The target is a hexapeptide repeat-containing transferase from Campylobacter upsaliensis.

Target sequence: MNSSCTFMDRGGITIGDDVFIAPKVCLTTINHDFNPYNRKATFTKLIVIKDRVWIGINATICPGVTIGENSIIATGSVVTKDVPPNVIVGGNPAKILKRL

Starting nanobody, numbered sequentially along its chain: QVQLQESGGGLEQPGGSLRLSCATSGVIRGIVSIGWYRQAPGKQRELVATFLIGGYRRYADFVEGRFTISRDNAKNTVYLQMNGLRPEDTAVYYCHAIRFDWDSGEVTDYWGQGTQVTVSS

Predicted starting complex, target first:
């Protein structure tokens, strides 16, 4: 795992075997209540990264996302939903670009 | 560009074996998947087996352990060893690669010309 990655992991992060995480990747398990009178309240959701996932530079993985095995997260992507196994996703929000 | 050249197809009896070869050339940096698809008459192309990043081998369920994908990196060649052949394996077999350009995000498929495999019924 690269030293420039940002982990906001109060909700937990599970990482499988042979995962590559490029620099500047943000894994966040935390969000705040949108209510202005309760913004200090936080919500946490587990991020799960399955085996042999490759996460490109400067990608963001949002709370509660599971990334299926062998999948590739393209550089600069914002992953807001689960990623099935064996795909390449990219963009903001990330969409499937190719099935492997 | 990536160029793929298949060989090794032919006619075989049920229960027989064939070994397909796919020679690769051109720009091989960024290949994230390389392997085999097949297309029977009137059907869509379907995955048979592929190597993914890190050398992980992925097989379609219908392979049922009968086929083995392998490679010789010194020769830039990927093989499909096909054992226990059945009439339903009759198809054109295509070598296929996916190249991912990390700089641009471009994803490109490359296909060989195909090699015919025929299993008598």
């Amino acid at each position: 795992m690269n030293s420039s990655c940002t982990f906001m992991d109060r909700g937990g992060i599970t990482i499988g075997d042979d995962v590559f995480i490029a620099p500047k990747v943000c894994l966040t398990t935390i969000n705040h209540d949108f209510n202005p009178y309760n913004r200090k309240a936080t919500f946490t959701k587990l991020i799960v990264i399955k085996d042999r996932v490759w996460i490109g530079i400067n990608a963001t993985i949002c709370p509660g996302v599971t990334i299926g095995e062998n999948s590739i997260i393209a550089t600069g992507s914002v992953v807001t939903k689960d990623v099935p196994p064996n795909v390449i996703v990219g963009g903001n929000p990330a969409k499937i670009l190719k099935r492997l | 560009q990536v160029q793929l050249q298949e060989s090794g197809g032919g006619l075989e009896q049920p229960g027989g074996s064939l070994r397909l070869s796919c020679a690769t050339s051109g720009v091989i940096r960024g290949i994230v998947s390389i392997g085999w698809y097949r297309q029977a008459p009137g059907k869509q192309r379907e995955l048979v087996a592929t190597f993914l990043i890190g050398g992980y081998r992925r097989y379609a369920d219908f392979v049922e352990g009968r086929f083995t994908i392998s490679r010789d990196n010194a020769k830039n060649t990927v093989y499909l060893q096909m054992n226990g052949l059945r009439p339903e394996d009759t198809a054109v077999y295509y070598c296929h690669a996916i190249r991912f350009d990390w700089d641009s995000g471009e994803v490109t498929d490359y296909w060989g010309q195909g090699t015919q495999v025929t299993v008598s019924s």

All structures and binding effects here, however plausible, are computed rather than measured.

## Variant 1

Problem: Binder F100, in CDR3, rests against target I72, A74 and I88. Is binding predicted to be better with F100G?

Solution: No, far worse, and the starting design remains the template. No reliable pose emerges. Glycine probably leaves this hydrophobic patch uncovered and loosens the loop.

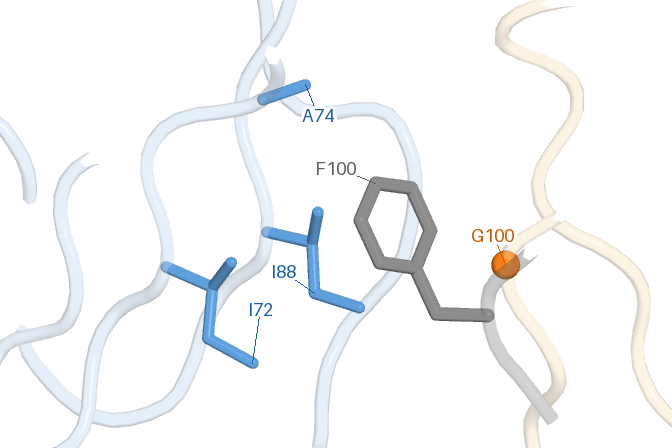
F100G beside target I72, A74 and I88, with the old side chain gray, the new residue orange and the target blue. Each close-up shows one of several predicted models, with close polar atoms joined by dashes; the text counts only contacts that most of the models share.

## Variant 2

Problem: Binder V32, in CDR1, touches target I72. What's the verdict on V32I?

Solution: Unfavourable, with much weaker predicted binding. The binder cannot be placed with confidence, which suggests little room for an extra carbon.

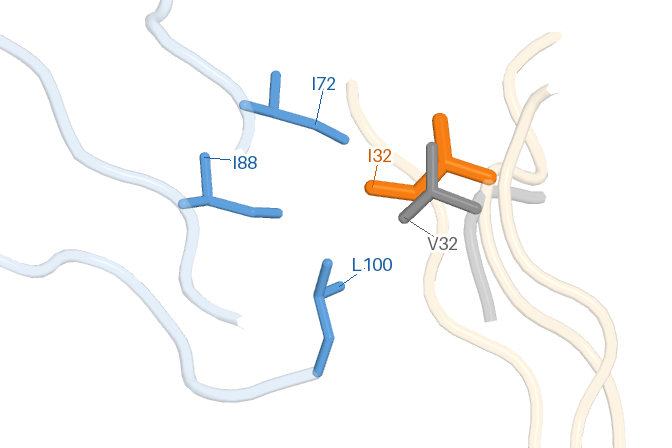
V32I beside target I72, I88 and L100.

## Variant 3

Problem: Binder Y56 meets target R52 and N70, F100 covers the hydrophobic patch, and D109 forms a salt bridge with target K98. Does Y56F/F100S/D109N reduce predicted binding?

Solution: Yes, sharply, leaving no dependable pose. Losing hydrophobic bulk or charge could matter, but the effects cannot be separated.

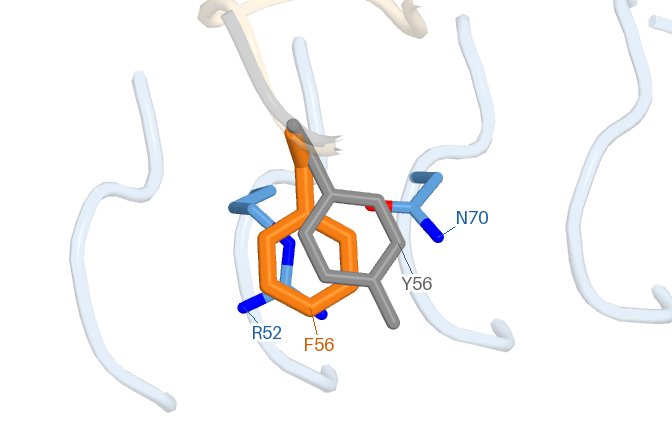
Y56F, overlaid on the template's pose, beside target R52 and N70.

## Variant 4

Problem: Binder W102, in CDR3, lies against target W54 and I72. Would swapping in W102M be an upgrade?

Solution: Yes, a predicted upgrade, and it becomes the template. M102 touches target W54, G56, A74 and T75, and its backbone hydrogen-bonds to T75, although binder I53 leaves target I72. A flexible chain may follow this surface better than a rigid ring.

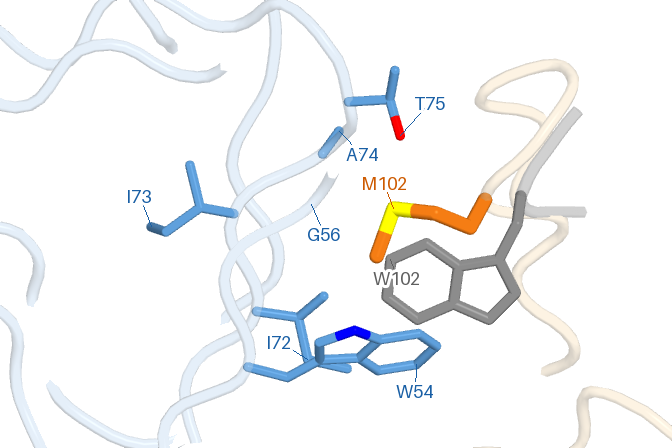
W102M beside target W54, G56, I72, A74 and T75.

## Variant 5

Problem: Binder M102 now spans target W54, G56, A74 and T75. Does the nanobody bind better with M102Y?

Solution: No, it is predicted to bind worse. Of those partners, tyrosine keeps only W54, again suggesting that rings fit poorly.

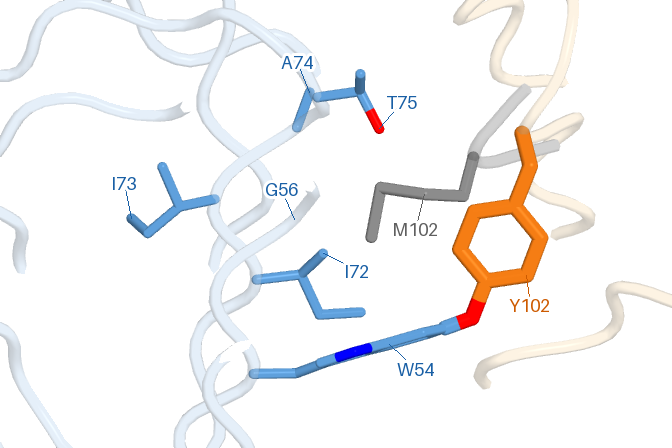
M102Y beside target W54, G56, A74 and T75.

## Variant 6

Problem: Binder G30 has no steady contact, F100 covers target I72, A74 and I88, and M102 sits alongside. What's the verdict on G30S/F100L/M102F?

Solution: Unfavourable, with weaker computed binding. S30 remains unengaged, binder L100 only grazes target I72 and A74, and F102 keeps just target W54 and the T75 hydrogen bond. Looser CDR3 packing is a plausible cause.

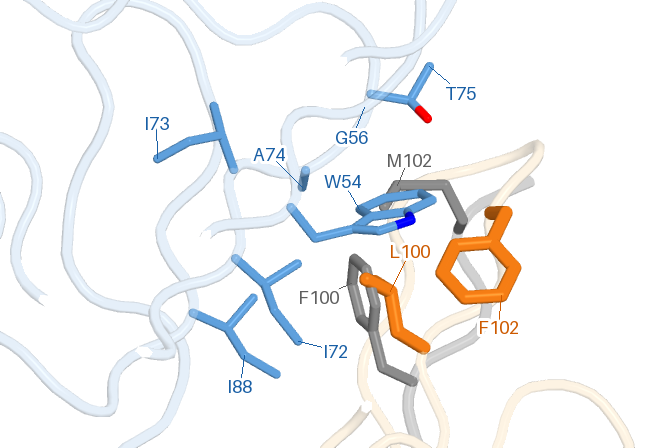
M102F and F100L beside target W54, I72, A74, T75 and I88.

## Variant 7

Problem: Binder Y56 contacts target R52 and N70, while binder I98 contacts target K98 and L100. Does Y56S/I98Y reduce binding?

Solution: Yes, predicted binding falls steeply, and no convincing pose is found. Lost packing at 56 or crowding at 98 could be responsible.

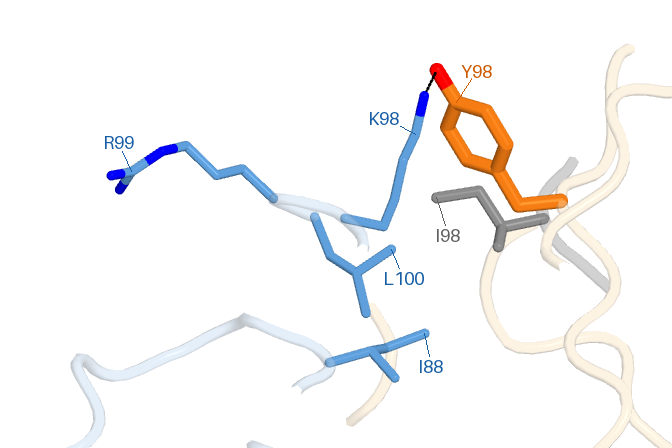
I98Y beside target I88, K98, R99 and L100.

## Variant 8

Problem: Binder V32 leans on target I72. Suppose someone swaps in V32H. Is that an upgrade?

Solution: No, a predicted downgrade. H32 merely brushes target W54 and I72, while binder M102 shifts its packing from target T75 to I72. As with isoleucine, a larger residue seems to fit less well.

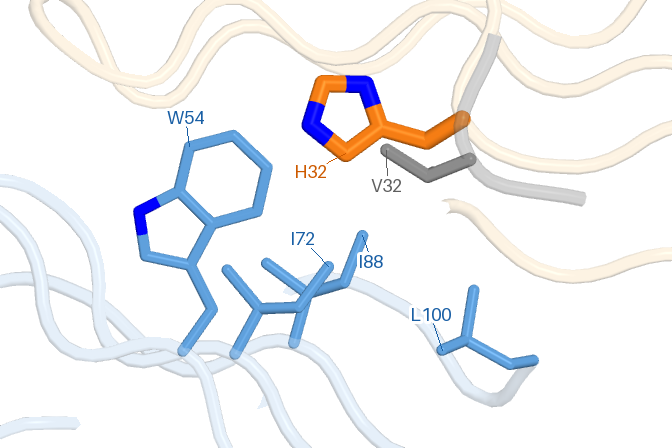
V32H beside target W54, I72, I88 and L100.

## Variant 9

Problem: Binder I53 touches target W54, and binder V107 and D109 engage target K98. Is binding better with I53L/V107A/D109N?

Solution: No, the prediction is worse. L53 adds target I72, and A107 and N109 both touch target K98, but the salt bridge disappears. That loss may outweigh the added packing.

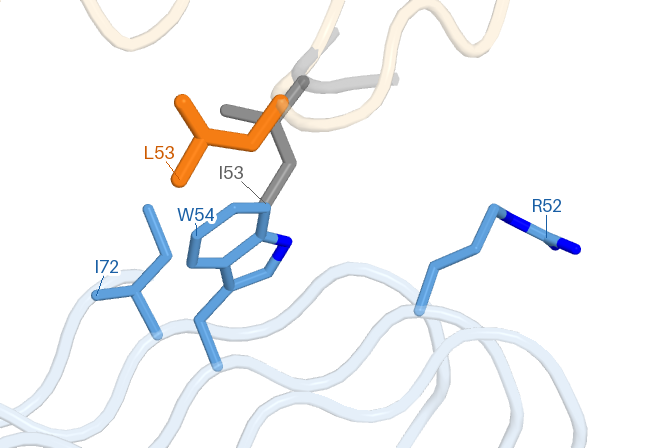
I53L beside target R52, W54 and I72.

## Variant 10

Problem: Binder S33 skims target L100, and G54, in CDR2, has no lasting contact. What's the verdict on S33A/G54F?

Solution: Favourable: predicted binding improves, and both mutations enter the template. A33 still skims its neighbour, whereas F54 lies against target D18 and R52. Binder I53 trades target W54 for I72, which M102 also reaches. The ring probably helps by covering more surface, though this pair does not isolate it.

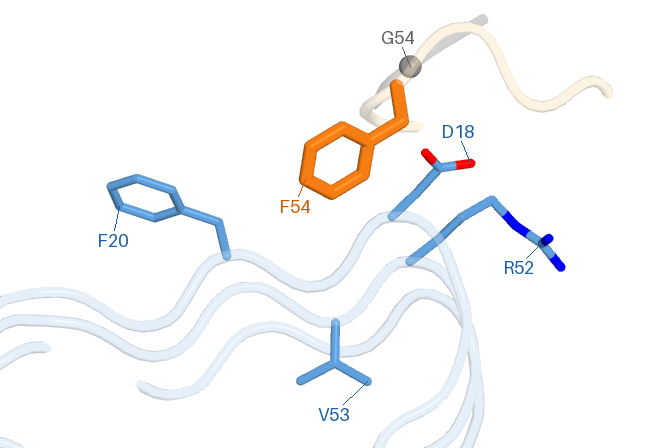
G54F beside target D18, F20, R52 and V53.

## Variant 11

Problem: Binder F54 covers target D18 and R52. Does F54S reduce binding?

Solution: Yes, it reduces modelled binding. Serine retains only target R52, and binder I53 loses target I72. With A33 unchanged, this supports a contribution from the ring itself.

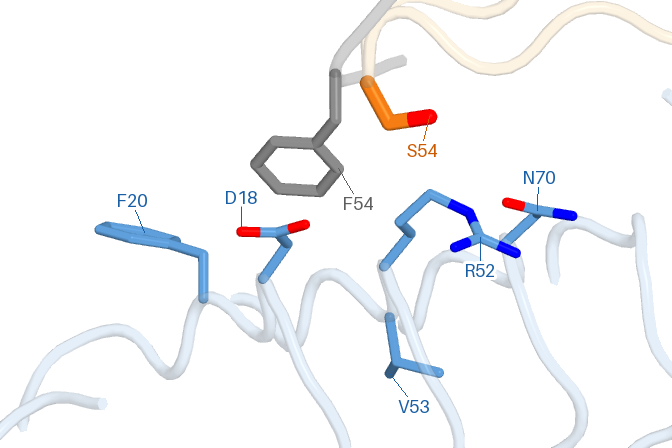
F54S beside target D18, F20 and R52.

## Variant 12

Problem: Binder F54 meets target D18 and R52, G105 grazes target L97, and V107 touches target K98. Would F54A/G105L/V107F be an upgrade?

Solution: No, a large predicted downgrade. A54 keeps only target R52, and L105 finds no steady partner. F107 adds target I88 and L97, but binder F100 loses target I72 and A74, so the added bulk may displace CDR3.

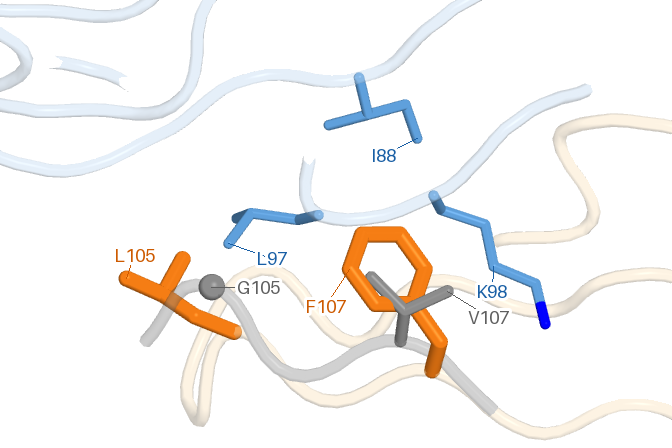
V107F and G105L beside target I88, L97 and K98.

## Variant 13

Problem: Binder R58, in CDR2, touches target N86 and hydrogen-bonds to the backbone of target L100. Is binding better with R58K?

Solution: No, it is predicted to be about the same, so the template keeps R58. Lysine loses the N86 contact but preserves the hydrogen bond, which may matter more.

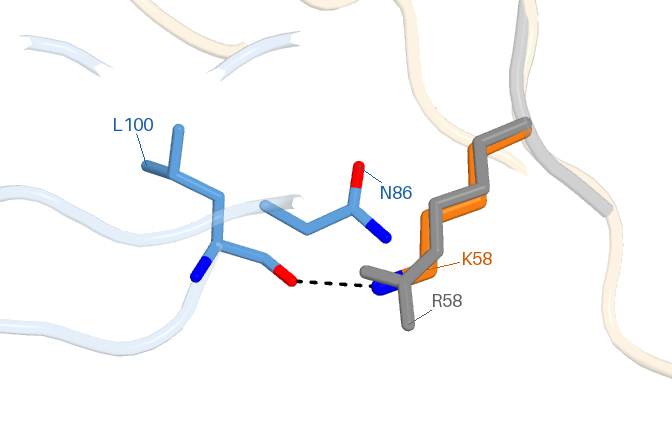
R58K beside target N86 and L100.

## Variant 14

Problem: Binder L52 contacts target N70 and L100, and binder F100 contacts target I72, A74 and I88. What's the verdict on L52D/F100Y?

Solution: Unfavourable, with far weaker predicted binding. D52 gains a salt bridge to target R52 but leaves L100. Y100 hydrogen-bonds to the target T75 backbone but leaves I72 and I88. The polar gains apparently cannot repay the lost hydrophobic packing.

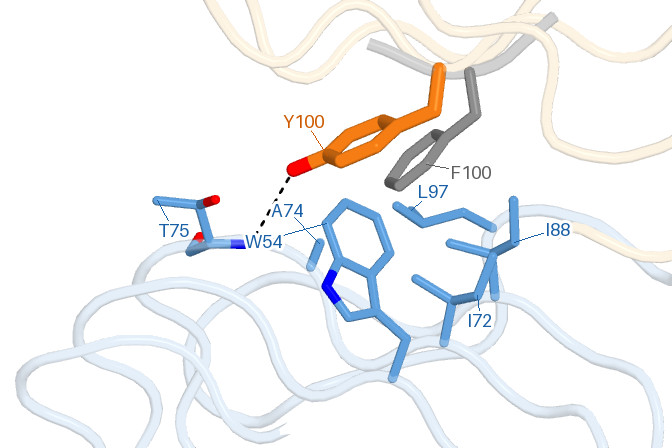
F100Y beside target I72, A74, T75 and I88.

## Variant 15

Problem: Binder I53 touches target I72, R58 engages target N86 and L100, and G105 brushes target L97. Does I53L/R58K/G105H reduce binding?

Solution: No, it increases predicted binding and becomes the template. L53 bridges target W54 and I72, and K58 keeps arginine's contacts. H105 nestles against target A74, G90 and L97 and hydrogen-bonds to the T75 backbone. Broader coverage probably helps, but no single mutation can take the credit.

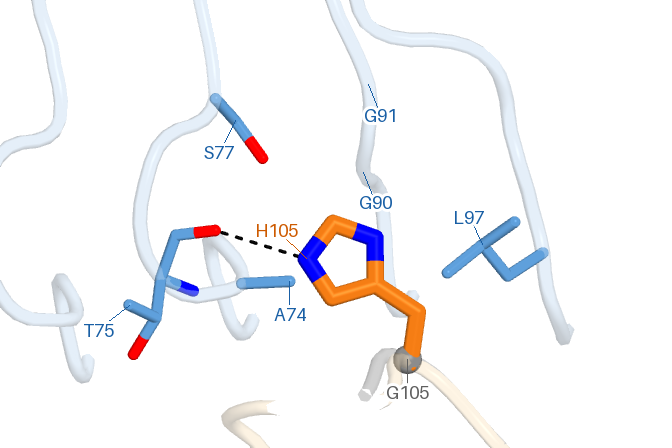
G105H beside target A74, T75, G90 and L97.

## Variant 16

Problem: Binder F100 now reaches target I72, A74, I88 and L97. Suppose someone swaps in F100V. Is that an upgrade?

Solution: No, more of a wash in the prediction, and F100 stays. Valine keeps only target I88, but binder V107 gains target I88 and L97, perhaps compensating.

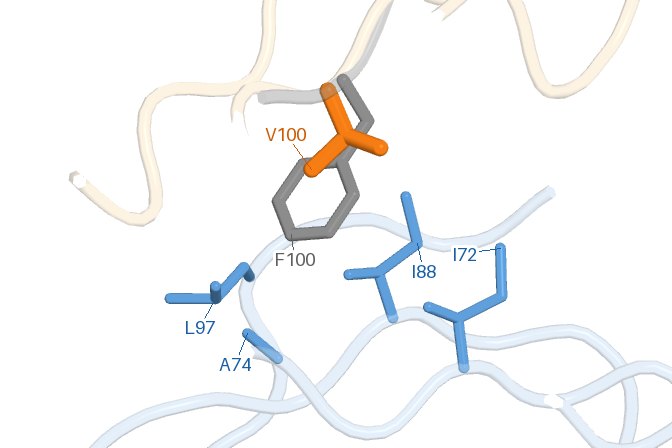
F100V beside target I72, A74, I88 and L97.

## Variant 17

Problem: Binder M102 touches target W54, I72 and A74, and H105 touches target A74, G90 and L97. Both hydrogen-bond to target T75. Is binding better with M102F/H105G?

Solution: No, it is computed to be worse. F102 retains target W54 and the T75 bond, while G105 scarcely reaches target L97. Thinner coverage around target A74 is a likely reason.

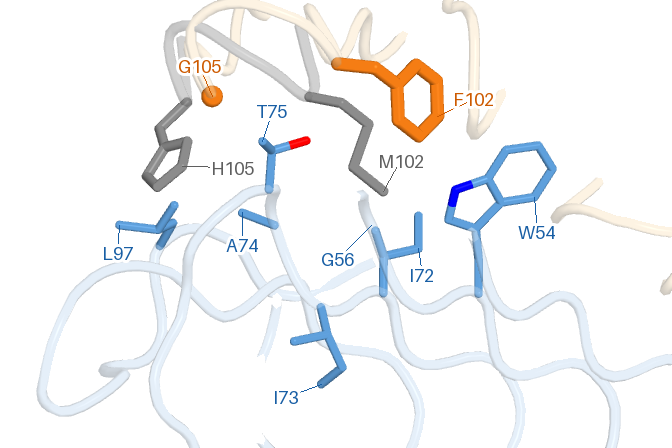
M102F and H105G beside target W54, A74, T75 and L97.

## Variant 18

Problem: In CDR2, L52 meets target N70 and L100, L53 meets target W54 and I72, and Y56 meets target R52 and N70. What's the verdict on L52I/L53D/Y56F?

Solution: Unfavourable, with much weaker expected binding. I52 exchanges target N70 for N86, F56 keeps tyrosine's partners, and D53 hardly reaches target W54. Binder F54 also loses target D18. A charge facing hydrophobic residues may be costly, though it is not tested alone.

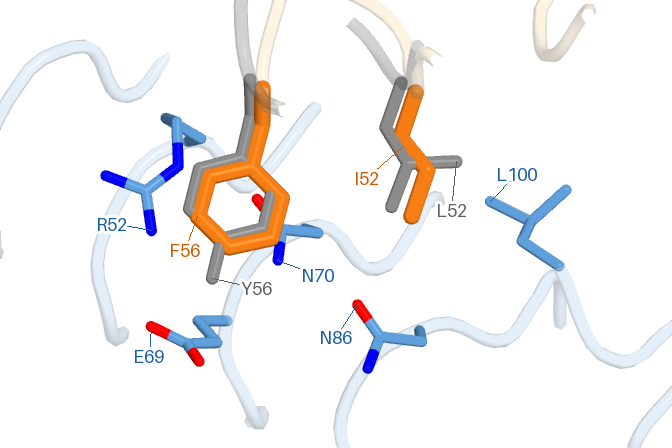
L52I and Y56F beside target R52, N70, N86 and L100.

## What the target wants

The best design is variant 15, which carries S33A/I53L/G54F/R58K/W102M/G105H. It has a confidently modelled interface and is predicted to bind far better than the start.

Final sequence: QVQLQESGGGLEQPGGSLRLSCATSGVIRGIVAIGWYRQAPGKQRELVATFLLFGYRKYADFVEGRFTISRDNAKNTVYLQMNGLRPEDTAVYYCHAIRFDMDSHEVTDYWGQGTQVTVSS

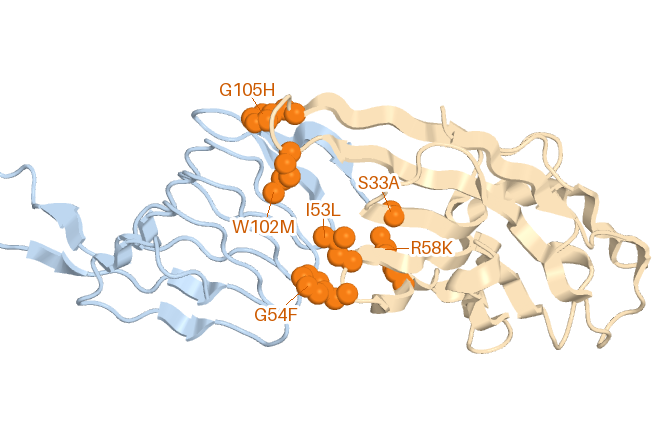
The final complex, with the target pale blue, the binder pale orange and the mutated side chains as orange spheres.

The predictions favour hydrophobic cover over target W54, I72, A74 and I88. On the binder, that means compact valine at 32, an aliphatic residue at 53, flexible methionine at 102, and phenylalanine at 100, where valine does about as well in the final template.

Around this core, they favour binder F54 against target D18 and R52, and arginine or lysine at 58 to bond with the target L100 backbone. Binder L52, Y56, I98, H105, V107 and the salt-bridging D109 also carry the interface, though they are changed only in combinations.

The predictions argue against enlarging binder position 32, placing glycine at 100 or putting a ring at 102. More tentatively, they discourage acidic residues at 52 and 53, extra bulk at 98 and 107, and trading hydrophobic packing for new polar bonds.